# A nanobody against uroporphyrin-III C-methyltransferase

The target is uroporphyrin-III C-methyltransferase from Corynebacterium, or possibly one domain of it.

Target sequence: MSIHIAKVHDVLKGERTFGTTILVDRLWPRGVKKADLNPDLWLKGVAPSTELRTWFHHEPEKFEEFTTRYAAELDGCSSPDLQTLIDATSHPLTLLYGAADREHNHAIVLAQWLNERCLP

Starting nanobody: QVQLQESGGGSVQAGGSLKLSCAASGRISRVFGIGWFRQAPGQDREFVATIGYSGRTKYADSVKGRFTISRDNAKNTGYLQMNSLKPEDTAVYYCAARILLPGRTQELYLYWGQGTQVTVSS

Modelled complex:
């Protein structure tokens, strides 16, 4: 399993991606043309609920609790997008996210959740 | 850079206990999985135990009920409590961790410790 994580705006500025590119935001990033980003997949069904995202409000001090709550949402997630993402882990992939904070965002938690399902 | 430092190895009599530690240090975004593998002379490296960030665990059948893996996420450290040790547990024990590095494109890398000797005498 080879998982990379990249911010949408960094990719638009030329940052390299690896493998299948997968946007994991619920909403398309504001002001970004589809042709400029051109992800292989947009799996909005794996993104955090609106309620959880609003509660988190990009506050780093809440990130550990956000991690627990988002992982619980993923454990109970019935969206076909989650199965599509799980299947995509058989090849290298890059998770794309729009949030500003590179160290405290949902793509990190999603990568962690995927990694835990593949523990040896 | 990133390093994994093992500690806690040594020699014990059969039936004894040891606790191994594995501390990750360096420029780290997050330590995902932490695990232990072991290698006896002339043998392939074998899986012992692993623990995810959330505390989910998996053990090799040969150590179930005797070994307990745990972690302290604030310290980026994993622990392996080894009880009821047998001479067959004699090996070099290696810590391994999947670590997310900071940066514009973050990558998940597998790191290995240098190994710590565990010797169980009859």
């Amino acid at each position: 399993m080879s998982i990379h994580i990249a911010k949408v705006h960094d990719v638009l500025k030329g940052e390299r991606t690896f493998g299948t590119t997968i946007l994991v935001d619920r909403l398309w990033p504001r002001g970004v043309k589809k042709a400029d980003l051109n992800p292989d997949l947009w799996l909005k069904g794996v993104a955090p609920s609106t309620e959880l995202r609003t509660w988190f409000h990009h506050e780093p001090e809440k990130f550990e609790e956000f991690t627990t709550r988002y992982a619980a949402e993923l454990d109970g997630c019935s969206s076909p997008d989650l199965q599509t993402l799980i299947d995509a882990t058989s090849h290298p992939l890059t998770l794309l996210y729009g949030a500003a904070d590179r160290e405290h965002n949902h793509a990190i938690v999603l990568a962690q959740w995927l990694n835990e399902r593949c523990l040896p | 850079q990133v390093q994994l430092q093992e500690s806690g190895g040594g020699s014990v009599q059969a039936g004894g206990s040891l606790k191994l530690s594995c501390a990750a240090s360096g420029r780290i975004s997050r330590v995902f999985g932490i695990g232990w593998f072991r290698q006896a002379p002339g043998q392939d490296r074998e899986f012992v135990a692993t623990i995810g960030y959330s505390g989910r665990t998996k053990y090799a059948d040969s150590v179930k009920g005797r070994f307990t893996i745990s972690r302290d996420n604030a310290k980026n450290t994993g622990y392996l409590q080894m009880n009821s040790l047998k001479p067959e547990d004699t090996a070099v024990y290696y810590c391994a961790a999947r670590i997310l590095l900071p940066g514009r494109t973050q990558e998940l890398y597998l790191y290995w410790g240098q190994g710590t000797q565990v010797t169980v005498s009859s």

The site combines an N-terminal strand, the helix carrying I108 to E116, and neighbouring loops. The nanobody's CDR3 lies along the strand, while CDR1 and CDR2 meet the helix and nearby glutamates. Numbering is sequential along each chain rather than by an antibody scheme. All structures and outcomes here are computational predictions, not measurements.

Every substitution is in the nanobody, and each design is compared with the current lead, initially the starting sequence.

## T50F and R98T

T50 in CDR2 rests on the target's L119 and P120, while R98 in CDR3 grazes N115. With T50F and R98T, predicted affinity decreases. T98 hydrogen-bonds to N115 and the binder's L108 gains a backbone bond with I3, but F50 trades L119 for E116. The ring may fit poorly, though neither substitution is tested alone.

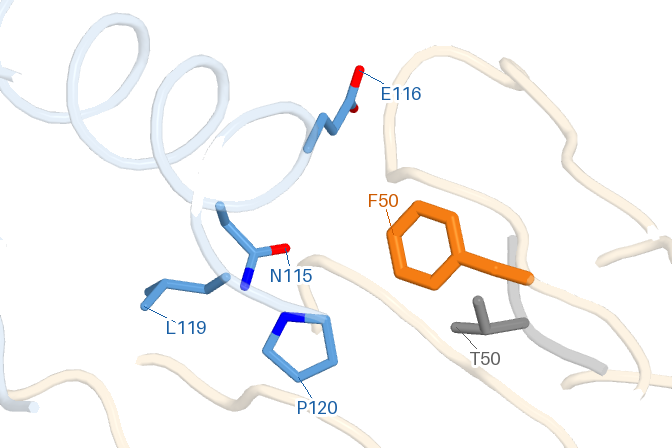
T50F beside the target's E116, L119 and P120, with the old side chain gray, the new one orange and target residues blue. These views use one predicted model apiece and draw its polar contacts as dashes; some don't hold up in repeat predictions, and the text doesn't count them.

## R98K and Y109E

R98K shortens the side chain grazing the target's N115, and Y109E replaces a CDR3 residue with no steady target contact. The pair is predicted to be advantageous and becomes the current lead. K98 hydrogen-bonds to N115, the binder's L108 pairs with the backbone of I3, and E109 stays out of contact. Both bonds also appeared in the previous design, so they cannot alone explain the gain.

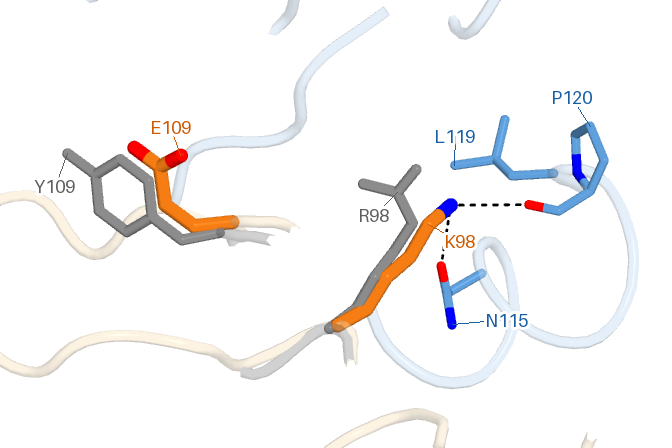
R98K and Y109E, with the target's N115, L119 and P120.

## S54Q and G103F

S54 in CDR2 hydrogen-bonds to the target's E116 through backbone and side chain, and G103 in CDR3 lies at the edge of R102. Combining S54Q with G103F lowers predicted affinity. Q54 bonds to T68 instead of E116, and F103 finds no steady partner. Glutamine may be too long to reproduce serine's geometry.

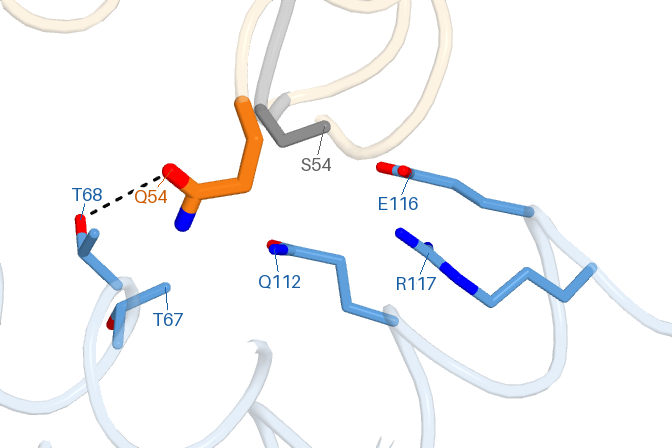
S54Q among the target's T68, Q112 and E116.

## R104P

R104 in CDR3 lies against the target's D10 and E15, near the like charge of R102. R104P is predicted to be tolerated, leaving the lead in place. Proline keeps only the E15 contact. Relief from repulsion may offset the loss of attraction to the acids.

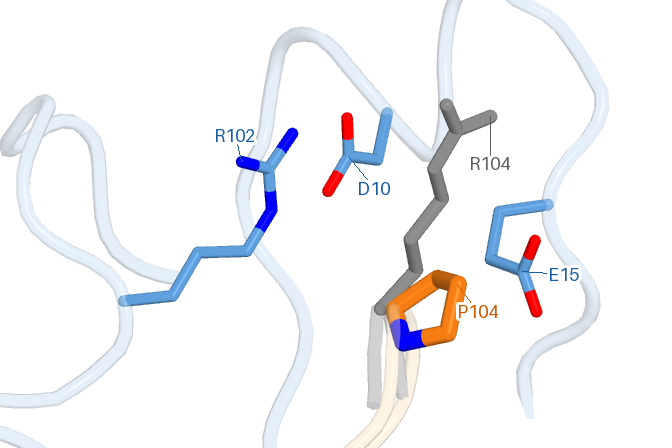
R104P near the target's D10, E15 and R102.

## S54G and L108F

S54G removes the hydroxyl bonded to the target's E116. L108F enlarges a CDR3 residue that touches N115 and pairs with the backbone of I3. Predicted affinity decreases sharply. F108 packs against I3, A111 and N115, but the backbone pairing disappears, as do both bonds from position 54. Either loss could contribute.

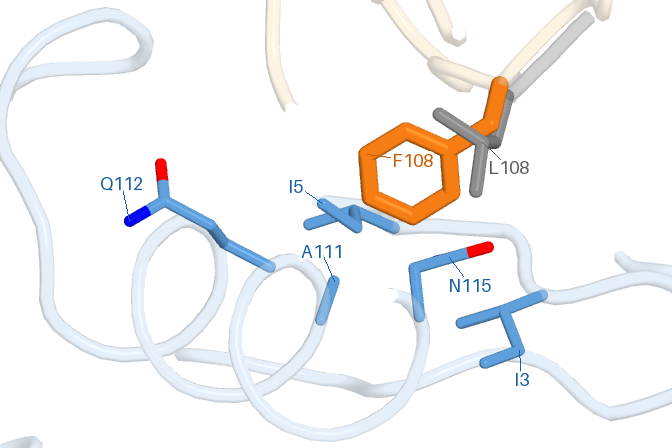
L108F with the target's I3, A111 and N115.

## S29R and G52P

S29 in CDR1 hydrogen-bonds to the target's E103, and G52 in CDR2 just reaches E116. Together, S29R and G52P are predicted to be very damaging. R29 forms a salt bridge with E103 and P52 presses on E116, but the binder's S54 and R56 lose their hydrogen bonds to E116. Proline's constrained backbone may distort CDR2, outweighing the new ion pair.

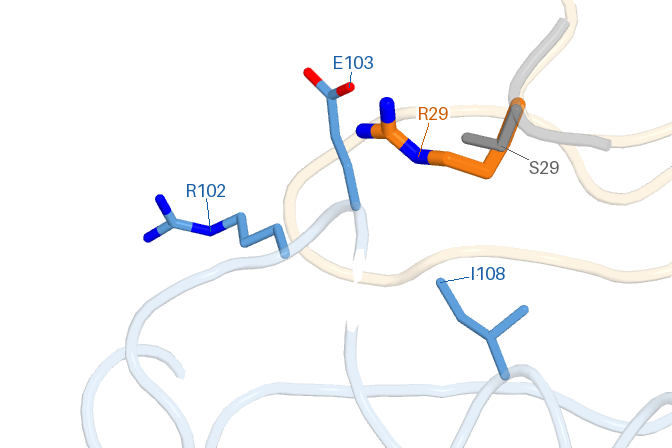
S29R beside the target's E103 and I108.

## G52A and R104K

G52A adds a methyl group at the fringe of the target's E116, while R104K alters the cation lying against D10 and E15. Predicted affinity is essentially unchanged, and neither is kept. K104 retains both contacts and A52 packs on E116. The binder's Y53 and R56 lose bonds to E116, but S54 keeps its own, which may explain the tolerance.

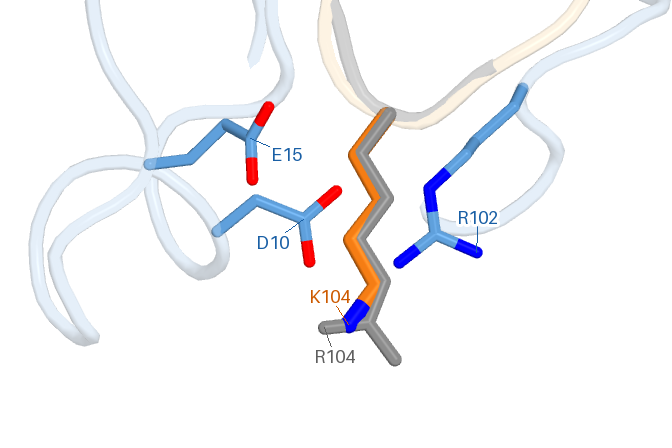
R104K with the target's D10, E15 and R102.

## R104K

R104K now stands alone, replacing the arginine against the target's D10 and E15. It is predicted to be tolerated, and the lead stays. Lysine preserves the charge and contacts. Since proline also serves here, position 104 appears permissive, and G52A was probably close to neutral too.

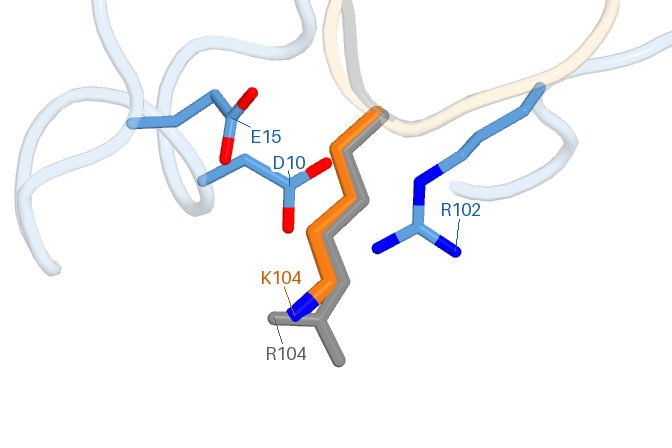
The single substitution R104K near the target's D10, E15 and R102.

## R30G and L108F

R30 in CDR1 packs on the target's F63, forms a salt bridge with E64 and hydrogen-bonds to Q112. L108 meets I3 and N115. With R30G and L108F, predicted affinity falls steeply. The complex cannot be modelled with confidence. Glycine can supply none of arginine's side-chain interactions, but its share of the loss is unknown.

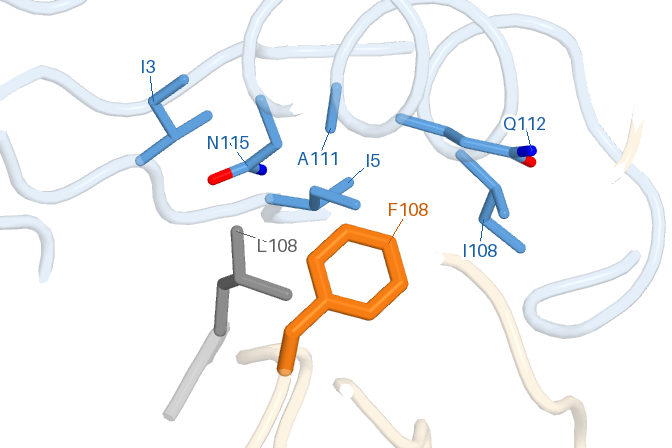
L108F among the target's I3, A111 and N115.

## L108F

L108F by itself replaces the leucine that touches the target's N115 and pairs with I3. The substitution is predicted to be highly damaging. The ring contacts I3 and A111, but the backbone bond is again missing. Extra bulk probably pushes CDR3 away from the strand, and this could account for much of the loss in both earlier designs containing it.

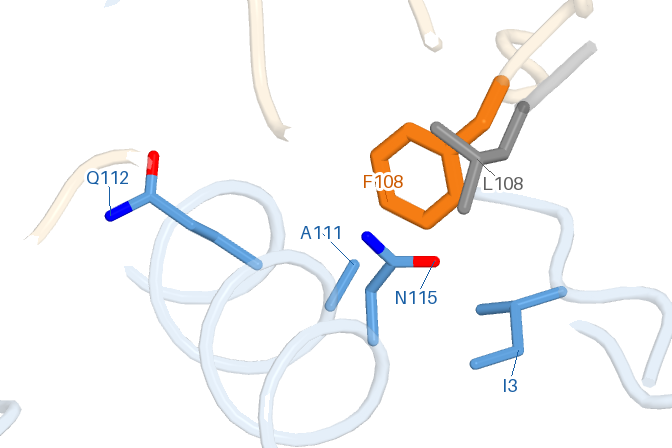
The single substitution L108F beside the target's I3, A111 and N115.

## R30V and F32L

R30 engages the target's F63, E64 and Q112, while F32, also in CDR1, covers I108, A111, Q112 and N115. R30V with F32L brings a large decrease in predicted affinity. V30 only brushes I108, L32 retains just Q112, and the binder's Y53 loses E64. The smaller side chains apparently leave the helix poorly covered and the glutamate unpaired.

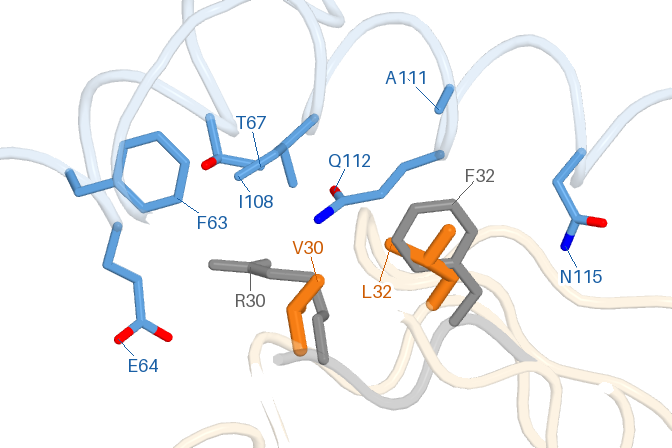
R30V and F32L facing the target's E64, I108, Q112 and N115.

## S29K and Q106M

S29 hydrogen-bonds to the target's E103. Q106 in CDR3 pairs with the backbone of I5 and bonds to that of R102. With S29K and Q106M, predicted affinity increases, and both enter the current lead. K29 forms a salt bridge with E103 and bonds to its backbone. M106 keeps the I5 pairing and exchanges the R102 bond for packing on I108. Charge complementarity and nonpolar contact may both help.

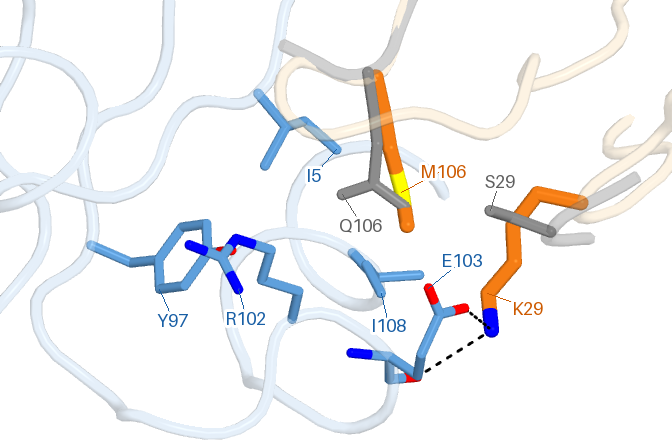
S29K and Q106M with the target's I5, R102, E103 and I108.

## S54G

S54 holds the target's E116 through both backbone and hydroxyl. S54G on its own decreases predicted affinity. The backbone bond survives, which suggests that the hydroxyl's bond to the carboxylate matters, although glycine may also loosen the loop.

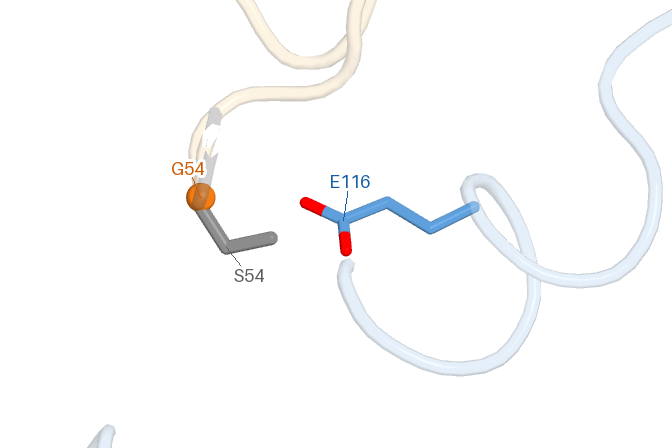
S54G next to the target's E116.

## R56D and M106I

R56 in CDR2 bonds to the backbone of the target's E116, and M106 contacts I5 and I108. The combination of R56D and M106I is predicted to be severely damaging. No reliable pose emerges. Aspartate could repel E116, and branched isoleucine could crowd the strand pairing, but these explanations cannot be separated.

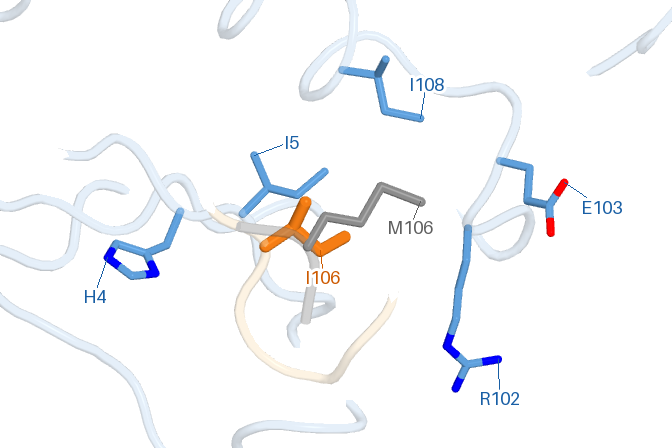
M106I near the target's I5, E103 and I108.

## L100D

L100 in CDR3 packs against the target's I5 and I108. Predicted affinity drops markedly with L100D. The binder's placement becomes uncertain, plausibly because a carboxylate would have to shed water against two isoleucines that offer nothing in return.

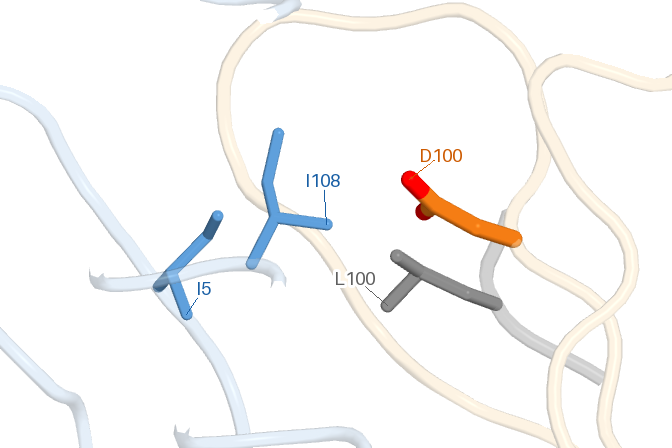
L100D with the target's I5 and I108.

## S54A and L100V

S54A removes the hydroxyl bonded to the target's E116, and L100V shortens the side chain against I5 and I108. A large decrease in predicted affinity follows. There is no dependable structure to interpret. Valine may fall short of the isoleucines, but alanine's missing hydrogen bond is also a candidate.

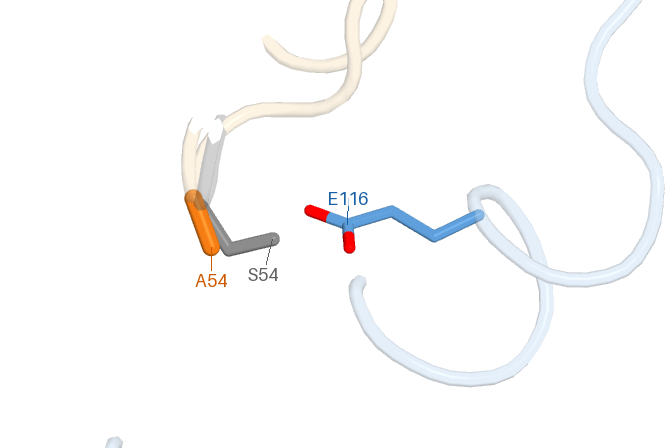
S54A, overlaid on the earlier design's pose, beside the target's E116.

## K98Y

In the current lead, K98 rests against the target's N115. K98Y is predicted to be advantageous and is carried forward. Tyrosine packs on M1, N115 and L119 and hydrogen-bonds to the backbone of M1. The binder's G33 gains a backbone bond to N115 and its L108 reaches M1, although L100 loses I108. The ring seems to fill space between the N-terminus and the helix end that smaller or more flexible residues cover less well.

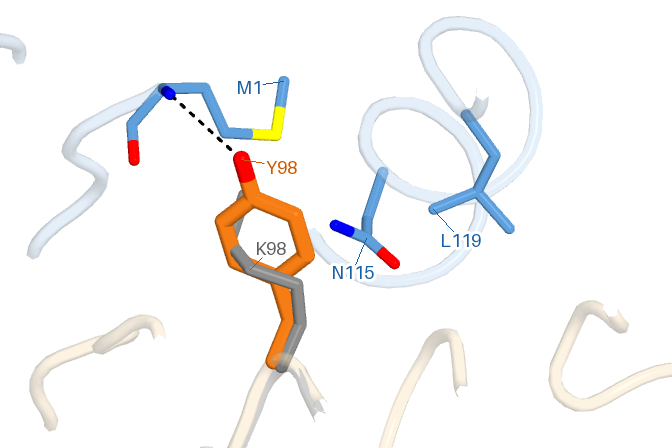
K98Y among the target's M1, N115 and L119.

## L100R

L100 now packs on the target's I5 alone. With L100R, predicted affinity decreases greatly, and the substitution is discarded. No pose is predicted with confidence. Since both charges fare badly here, the likely requirement is a nonpolar side chain of suitable shape.

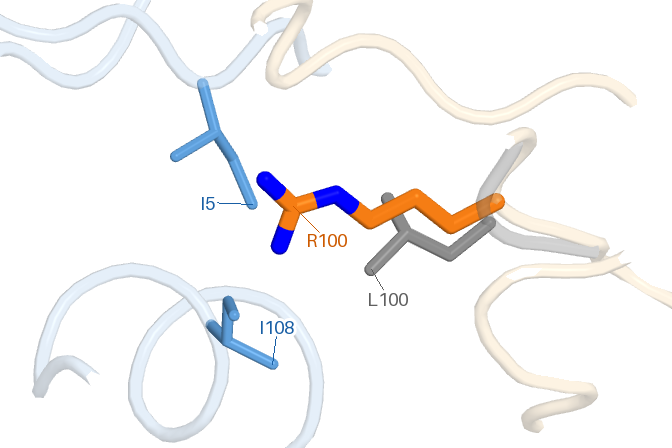
L100R, overlaid on the earlier design's pose, near the target's I5 and I108.

## What the target wants from a binder

The best design is the lead containing K98Y. Relative to the start it carries S29K, R98Y, Q106M and Y109E, with much higher predicted affinity and a confidently modelled interface.

Final nanobody: QVQLQESGGGSVQAGGSLKLSCAASGRIKRVFGIGWFRQAPGQDREFVATIGYSGRTKYADSVKGRFTISRDNAKNTGYLQMNSLKPEDTAVYYCAAYILLPGRTMELELYWGQGTQVTVSS

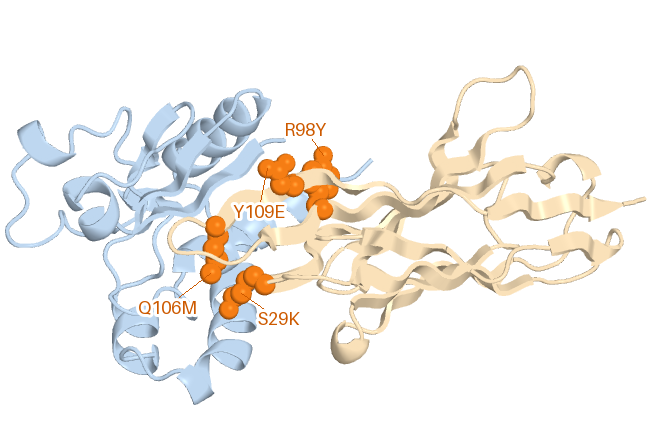
The final complex, with the target pale blue, the binder pale orange and side chains that differ from the start as orange spheres.

The predictions favor a CDR3 whose backbone pairs with the target's I5 and I3 through binder positions 106 and 108. They favor leucine at 100 and 108, and tyrosine at 98 to span the target's M1, N115 and L119. Serine at 54 suits the target's E116, whereas position 104 accepts arginine, lysine or proline.

Evidence from paired substitutions is less specific. It supports binder K29 opposite E103, M106 against I108, and retaining R30 for E64 and F32 for the helix face.

The clearest things to avoid are a charge at binder position 100, phenylalanine at 108 and loss of the hydroxyl at 54. Proline at 52 and aspartate at 56 are also suspect. In these models, added contacts tend not to compensate for disturbing the strand pairing or S54's hold on the target's E116.